A designed minibinder against bacterial 8-oxo-dGTP diphosphatase

The site on this bacterial 8-oxo-dGTP diphosphatase poses a problem of mixed chemistry: leucine, proline and aromatic side chains lie among glutamates and arginines. A binder has to cover the nonpolar surface while leaving the charged groups either paired or exposed to water. All structures and binding outcomes described here come from computation, not experiment.

Target sequence: MAVKKRIEVAAAIIRHNGKILITERPDGTHLEGLWEFPGGKKEKGESLDECIKREIREELGVQVNPLKLLVNVTHEYETKIVELYAFLCALAHGIPVPLEGQRMQWVDPEELSLFRFPPPDQQIIEVLYNGT

Starting design, a 90-residue minibinder: NKEELRDAYNFLQKALAELKEAYKKRPPSPPDEFAETQAKLFIQAARKGLIGESAFKRVLEESELSRSRIKALIEAVEKELAKLAKEISQ

Structure prediction before any mutation:
């Protein structure tokens, strides 16, 4: 049996004025797209902080400060294993603009359960709801 | 505590009525592999009192929630209402 590919993904929980930023991509023929916390695949040789800053600048054109790791989530898909590292981030500079054609929304945390998220991001939301 | 359980029960009863009305108005949609897990996340938030009644109604009416996801929410809410009723009576 083939060993599944493992990828490391960093995600930013960007807080501003009590809201959290989420972005959406199309998902097949579903009317609802698939919402995500912005971020991306970590490249070899970079830290998770560097990955977050690079991805957020590329996707949204802003500078964020990663403040702390909120949760590390492992999710197994049919062909790959995703190691997701979600960081609480502060918006440091700029106004987010969706540079890759994605939809973007600032949402109250209480609204997150009504948006359609993939399983790793659902686990991030669960941690946010359990808070401490 | 039983006050929190009753608050969750009352919210979910009202949410169920809203979800059933929305289900009737929405066009058929394909199965959604995330529907059940998203519904469980909604129940978790509701039990913690994290969802406002008016915010729920507005988001439901303005959102793109598919009929398949609304169905999963209805089923999860119905199950949770029965569970809460039993917990409150104990």
């Amino acid at each position: 049996m083939a060993v599944k590919k493992r990828i490391e993904v960093a995600a930013a929980i960007i807080r501003h004025n009590g809201k959290i930023l989420i972005t959406e991509r199309p998902d097949g023929t579903h009317l609802e797209g698939l919402w995500e916390f912005p971020g991306g695949k970590k490249e070899k040789g970079e830290s998770l902080d560097e990955c977050i800053k690079r991805e957020i600048r590329e996707e949204l054109g802003v500078q964020v400060n990663p403040l702390k790791l909120l949760v590390n989530v492992t999710h197994e898909y049919e062909t790959k294993i995703v190691e997701l590292y979600a960081f609480l981030c502060a918006l440091a500079h700029g106004i987010p603009v969706p540079l890759e054609g994605q939809r973007m929304q600032w949402v109250d945390p209480e609204e997150l359960s009504l948006f359609r998220f993939p399983p790793p991001d659902q686990q991030i939301i669960e941690v946010l709801y359990n808070g401490t | 505590n039983k006050e929190e359980l009753r608050d969750a029960y009352n919210f979910l009863q009202k949410a169920l009525a809203e979800l059933k009305e929305a289900y009737k108005k929405r066009p058929p949609s394909p199965p959604d592999e995330f529907a059940e897990t998203q519904a469980k996340l909604f129940i978790q938030a509701a039990r913690k009192g994290l969802i406002g009644e008016s915010a729920f109604k507005r988001v439901l009416e303005e959102s793109e929630l598919s009929r398949s996801r609304i169905k999963a929410l209805i089923e999860a809410v119905e199950k949770e209402l029965a569970k809460l009723a039993k917990e409150i009576s104990q």

Each trial makes substitutions in the binder and is compared with the parent, the best design up to that point.

Trial 1. Ala55Glu + Glu64Phe is strongly disfavored by the calculation, which finds no reliable binding mode. In the parent, Ala55 in helix 3 grazes target Glu110, and loop residue Glu64 forms a salt bridge with target Arg103 while lying near target Glu24. The pair puts an acid beside an acid and removes a bridge, and either change could be responsible.

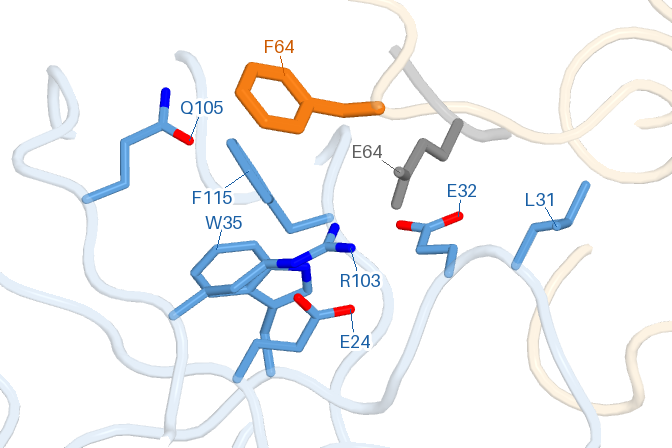
Glu64Phe near target Glu24, Glu32 and Arg103, with the old side chain in gray, the new one in orange and target residues in blue. Each close-up shows one of several predicted models, with close polar atoms joined by dashes; the text counts only contacts that most of the models share.

Trial 2. The calculation strongly disfavors Arg69Thr and cannot place the binder with confidence. From helix 4, Arg69 lies against target Glu32 and Arg116 and forms a salt bridge with Glu32. Threonine probably lacks both the reach and the charge for this role.

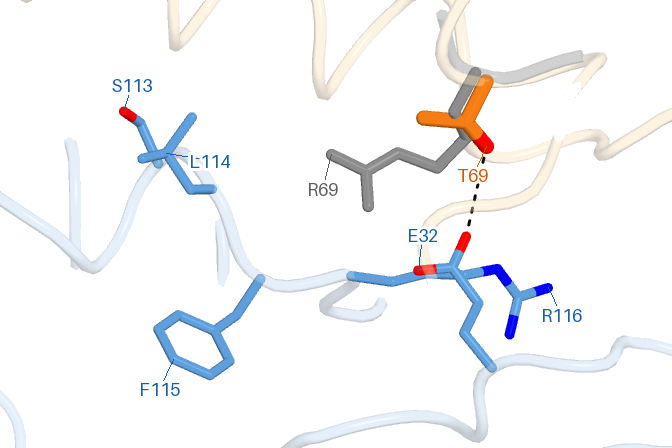
Arg69Thr with target Glu32, Leu114 and Arg116.

Trial 3. Glu62Arg is favored and is carried forward. Glu62 in helix 3 has no lasting contact with the target, whereas arginine hydrogen-bonds to target Gln105 and rests against Phe115. The longer side chain appears to gain enough to offset a lost hydrogen bond between binder Lys48 and target Asn130.

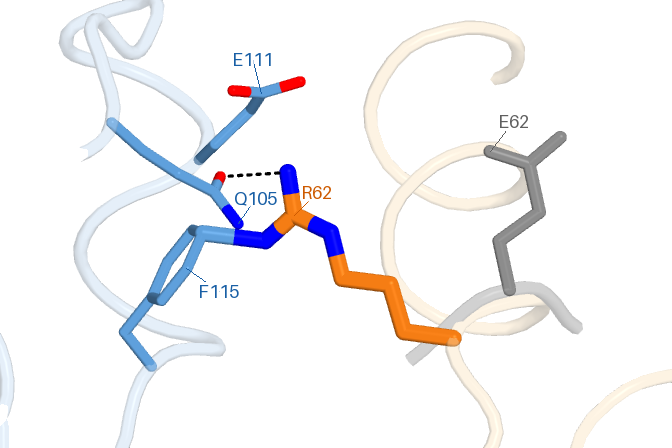
Glu62Arg with target Gln105, Glu111 and Phe115.

Trial 4. Ala45Arg is heavily disfavored, leaving no dependable model of the complex. Ala45 in helix 2 sits against target Tyr129, where there is probably too little room for a long, charged side chain.

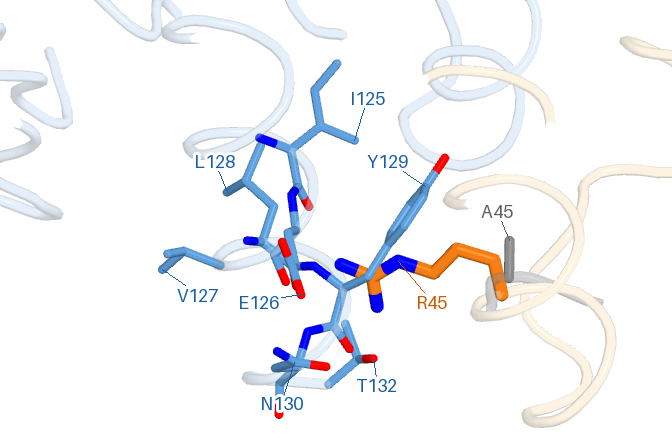
Ala45Arg, laid onto the parent's pose, with target Glu126, Tyr129 and Asn130.

Trial 5. With Phe34Asp + Gln44Tyr, both in helix 2, the calculation favors the parent. Phe34 covers target Leu34, Arg116, Pro118 and Pro119, but aspartate only brushes Arg116 and Gln122. Neighboring binder residues also lose contacts, including the Thr37 hydrogen bond to target Gln122. Gln44 has only marginal contact with target Glu126, while Tyr44 meets Tyr129 and hydrogen-bonds to Asn130. Loss of the ring at 34 is the likelier cause, although the pair does not isolate it.

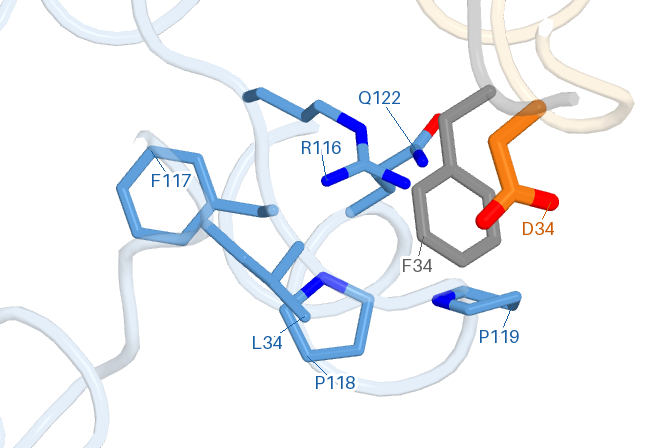
Phe34Asp with target Leu34, Arg116, Pro118, Pro119 and Gln122.

Trial 6. Val59Phe is disfavored. Valine in helix 3 touches target Glu111 and Leu114, whereas phenylalanine touches Leu114 and Phe115. The salt bridge to target Glu111 passes from binder Arg58 to Arg62. The ring may be too bulky here, but these exchanges do not clearly explain the decline.

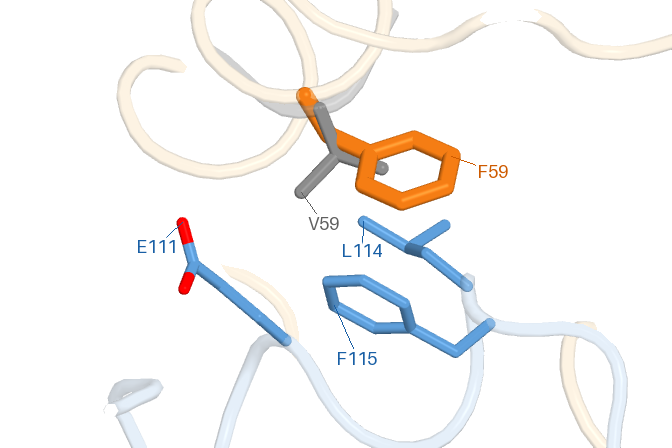
Val59Phe with target Glu111, Leu114 and Phe115.

Trial 7. Phe34Gly on its own is strongly disfavored, and the predicted placement becomes unreliable. Glycine leaves nothing to cover target Leu34, Arg116 and the two prolines, and it may also loosen helix 2. This supports the view that the ring anchors the interface.

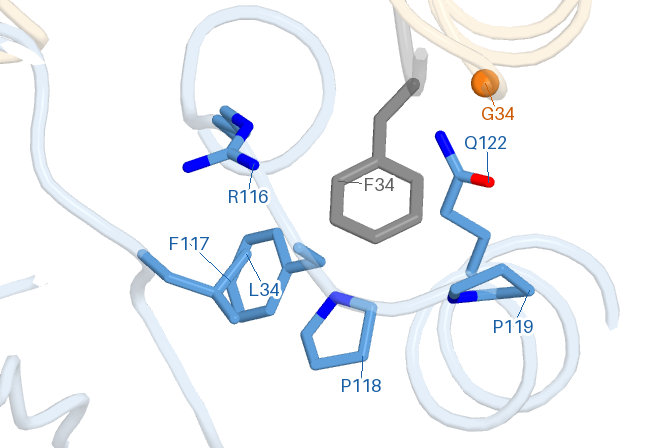
Phe34Gly with target Leu34, Arg116, Pro118 and Pro119.

Trial 8. The calculation is indifferent to Glu64Lys, so the parent is retained. Glu64 contacts target Glu32 and pairs with Arg103, whereas lysine brings a like charge near that arginine. A new salt bridge from binder Arg62 to target Glu111 may compensate. The bridge at 64 therefore seems dispensable in this setting.

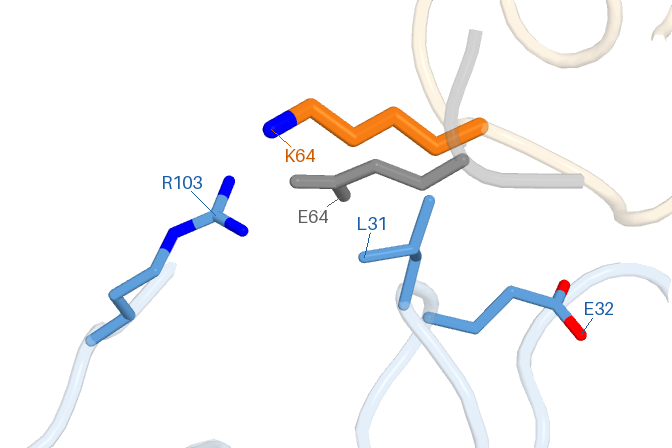
Glu64Lys with target Leu31, Glu32 and Arg103.

Trial 9. Leu41Val is disfavored by the calculation. Leu41 in helix 2 fits among target Ser113, Gln122, Ile125 and Glu126. Valine gives up Gln122 and Ile125 while gaining Tyr129, and binder Lys48 regains its bond to target Asn130. The shorter, β-branched side chain probably fills this space less well.

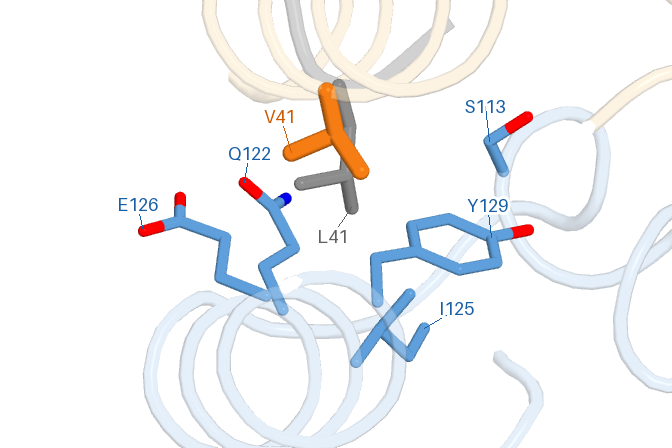
Leu41Val with target Ser113, Gln122, Ile125, Glu126 and Tyr129.

Trial 10. For Glu64Ala, the result is strongly disfavored, with no trustworthy docked arrangement. Alanine cannot pair with target Arg103 and is probably too short to reach Glu32. However, lysine also gives up the bridge and is tolerated, so that loss alone is not an explanation.

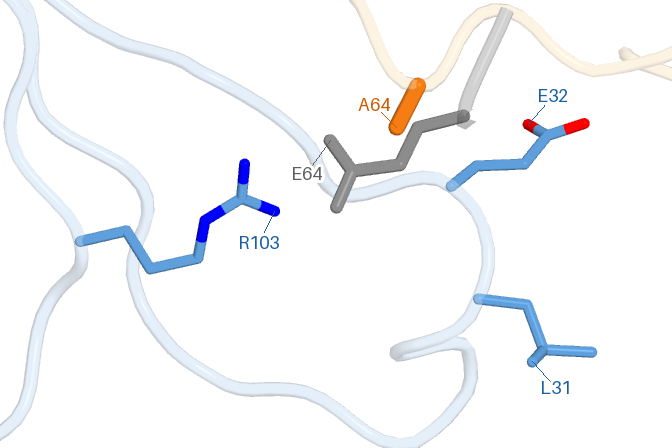
Glu64Ala with target Leu31, Glu32 and Arg103.

Trial 11. The calculation disfavors Arg62Ile. The hydrogen bond to target Gln105 and the contact with Phe115 both disappear, and isoleucine finds no persistent partner. Like the original glutamate, it seems to lack the reach and hydrogen-bond donors that suit this position.

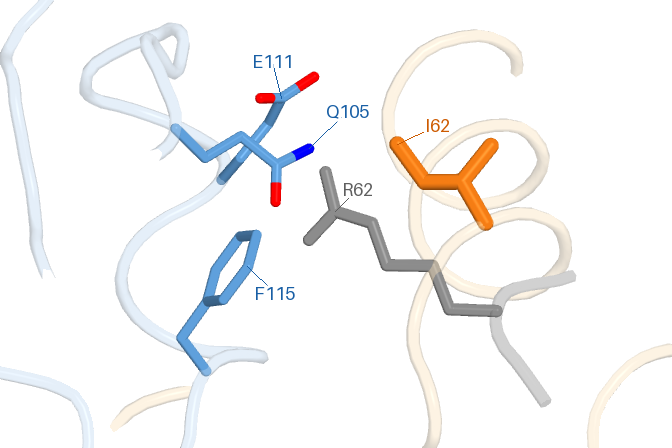
Arg62Ile with target Gln105, Glu111 and Phe115.

Trial 12. Phe42His + Arg69Trp is disfavored by a wide margin, and the binder's position becomes uncertain. Phe42 in helix 2 lies against target Leu114, a nonpolar partner less suited to histidine. In this parent, Arg69 pairs with target Glu32, touches Arg116 and hydrogen-bonds to the Leu114 backbone. Tryptophan cannot supply the charge. The result agrees with trial 2, but the effect of His42 cannot be separated.

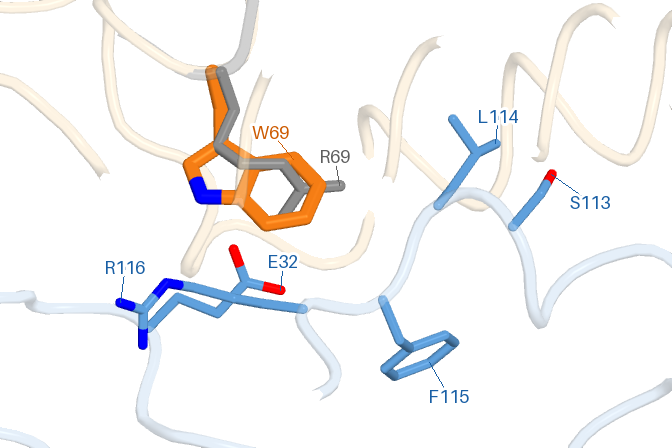
Arg69Trp, laid onto the parent's pose, with target Glu32, Leu114 and Arg116.

Trial 13. Leu41Phe is sharply disfavored and yields no credible complex. The rigid ring probably overfills the space that leucine occupies between target Ser113, Gln122, Ile125 and Glu126. Together with the valine result, this suggests a narrow tolerance for size and shape.

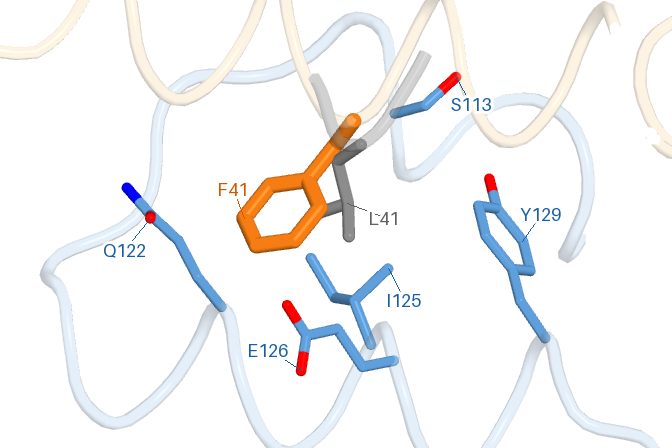
Leu41Phe with target Ser113, Gln122, Ile125 and Glu126.

Trial 14. Glu64Gln is strongly disfavored by the calculation, which does not settle on a binding mode. Glutamine keeps the shape of glutamate but cannot form its salt bridge with target Arg103. The loop may prefer a charged residue of either sign, though the contacts do not explain why lysine is tolerated and glutamine is not.

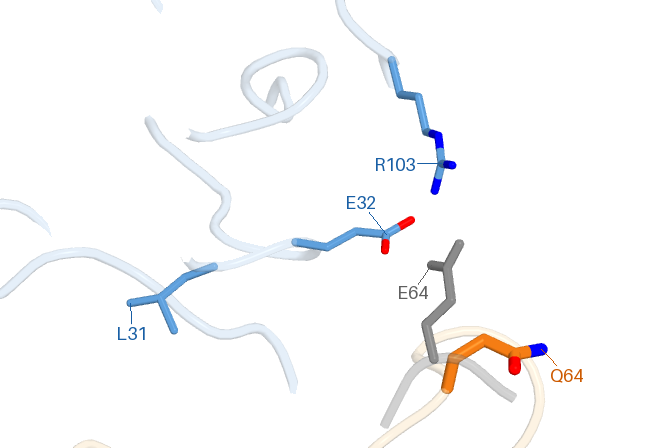
Glu64Gln with target Leu31, Glu32 and Arg103.

Trial 15. Phe34Tyr is favored and joins Arg62 in the parent. Tyrosine covers the same target residues as phenylalanine: Leu34, Arg116, Pro118 and Pro119. It preserves the aromatic face, but no hydrogen bond from its hydroxyl appears, so the contacts leave the gain unexplained.

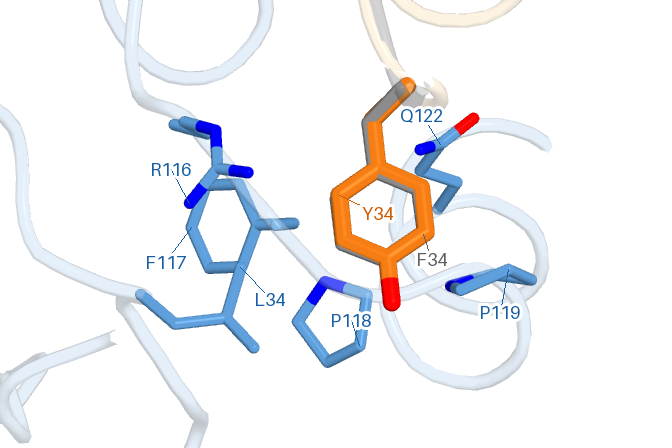
Phe34Tyr with target Leu34, Arg116, Pro118 and Pro119.

Trial 16. The calculation strongly favors Leu50Met + Ile51Trp, and both are carried forward. In the loop after helix 2, Leu50 touches only target Tyr129 and Ile51 only Glu110. Met50 spans Pro109, Glu110 and Tyr129, while Trp51 covers Glu110, Glu111 and Leu114. Elsewhere, binder Tyr34 reaches target Phe117, and binder Gln44 engages target Tyr129 and the Glu126 backbone. Losses include the salt bridge from binder Arg58 to target Glu111 and the bond from binder Gln38 to the target Ser113 backbone. Broader surface coverage probably accounts for the gain, which cannot be assigned to either substitution alone.

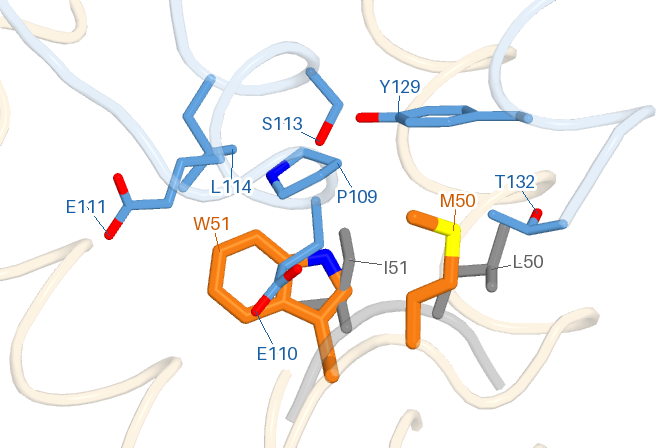
Leu50Met + Ile51Trp with target Pro109, Glu110, Glu111, Leu114 and Tyr129.

Trial 17. Val59Ser + Ser63Ile is neither favored nor disfavored, and the parent stands. Ser59 keeps valine's contact with target Glu111 and adds a hydrogen bond to it. Loop residue Ser63 has no regular partner, whereas isoleucine meets target Glu111, Leu114 and Phe115. Binder Arg62 and Arg69 gain hydrogen bonds, but Glu64 loses its bridge to target Arg103, so gains and losses may cancel.

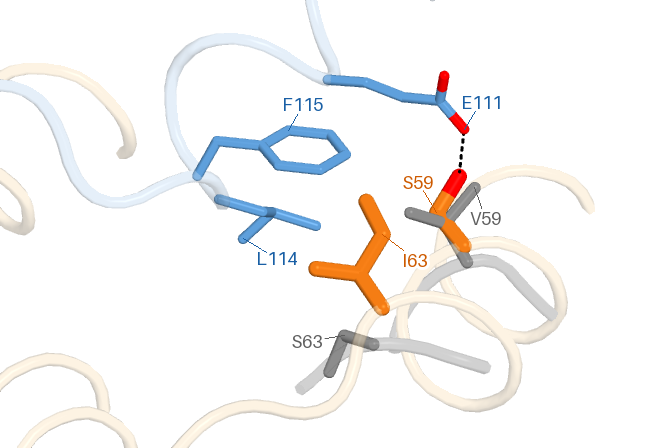
Val59Ser + Ser63Ile with target Glu111, Leu114 and Phe115.

The best design overall comes from trial 16 and carries Phe34Tyr + Leu50Met + Ile51Trp + Glu62Arg. It is strongly favored over the start, and its interface is predicted with confidence.

Final design: NKEELRDAYNFLQKALAELKEAYKKRPPSPPDEYAETQAKLFIQAARKGMWGESAFKRVLERSELSRSRIKALIEAVEKELAKLAKEISQ

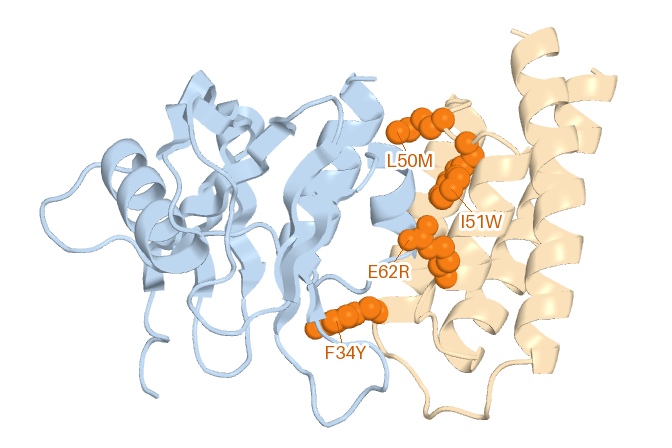
The final complex, with the target in pale blue, the binder in pale orange and the side chains that differ from the start as orange spheres.

For this target, the predictions favor a binder whose helix 2 presents an aromatic ring at 34, preferably tyrosine, to the target's Leu34, Arg116 and prolines. They also favor leucine at 41 against target Ile125 and a small residue at 45 against target Tyr129. Binder Thr37 and Gln38 hydrogen-bond to target Gln122, although neither is varied here. In the following loop, Met50 and Trp51 are favored as a pair, extending coverage across target Pro109, Glu110, Glu111 and Leu114.

Among the charged positions, the predictions favor arginine at 69, opposite target Glu32, and at 62, although its contacts vary between models and do not persist in the final one. Position 64 accepts glutamate or lysine. The changes to avoid are removing the ring at 34, replacing Leu41 with valine or phenylalanine, placing arginine at 45 or phenylalanine at 59, and putting uncharged residues at 62, 64 or 69.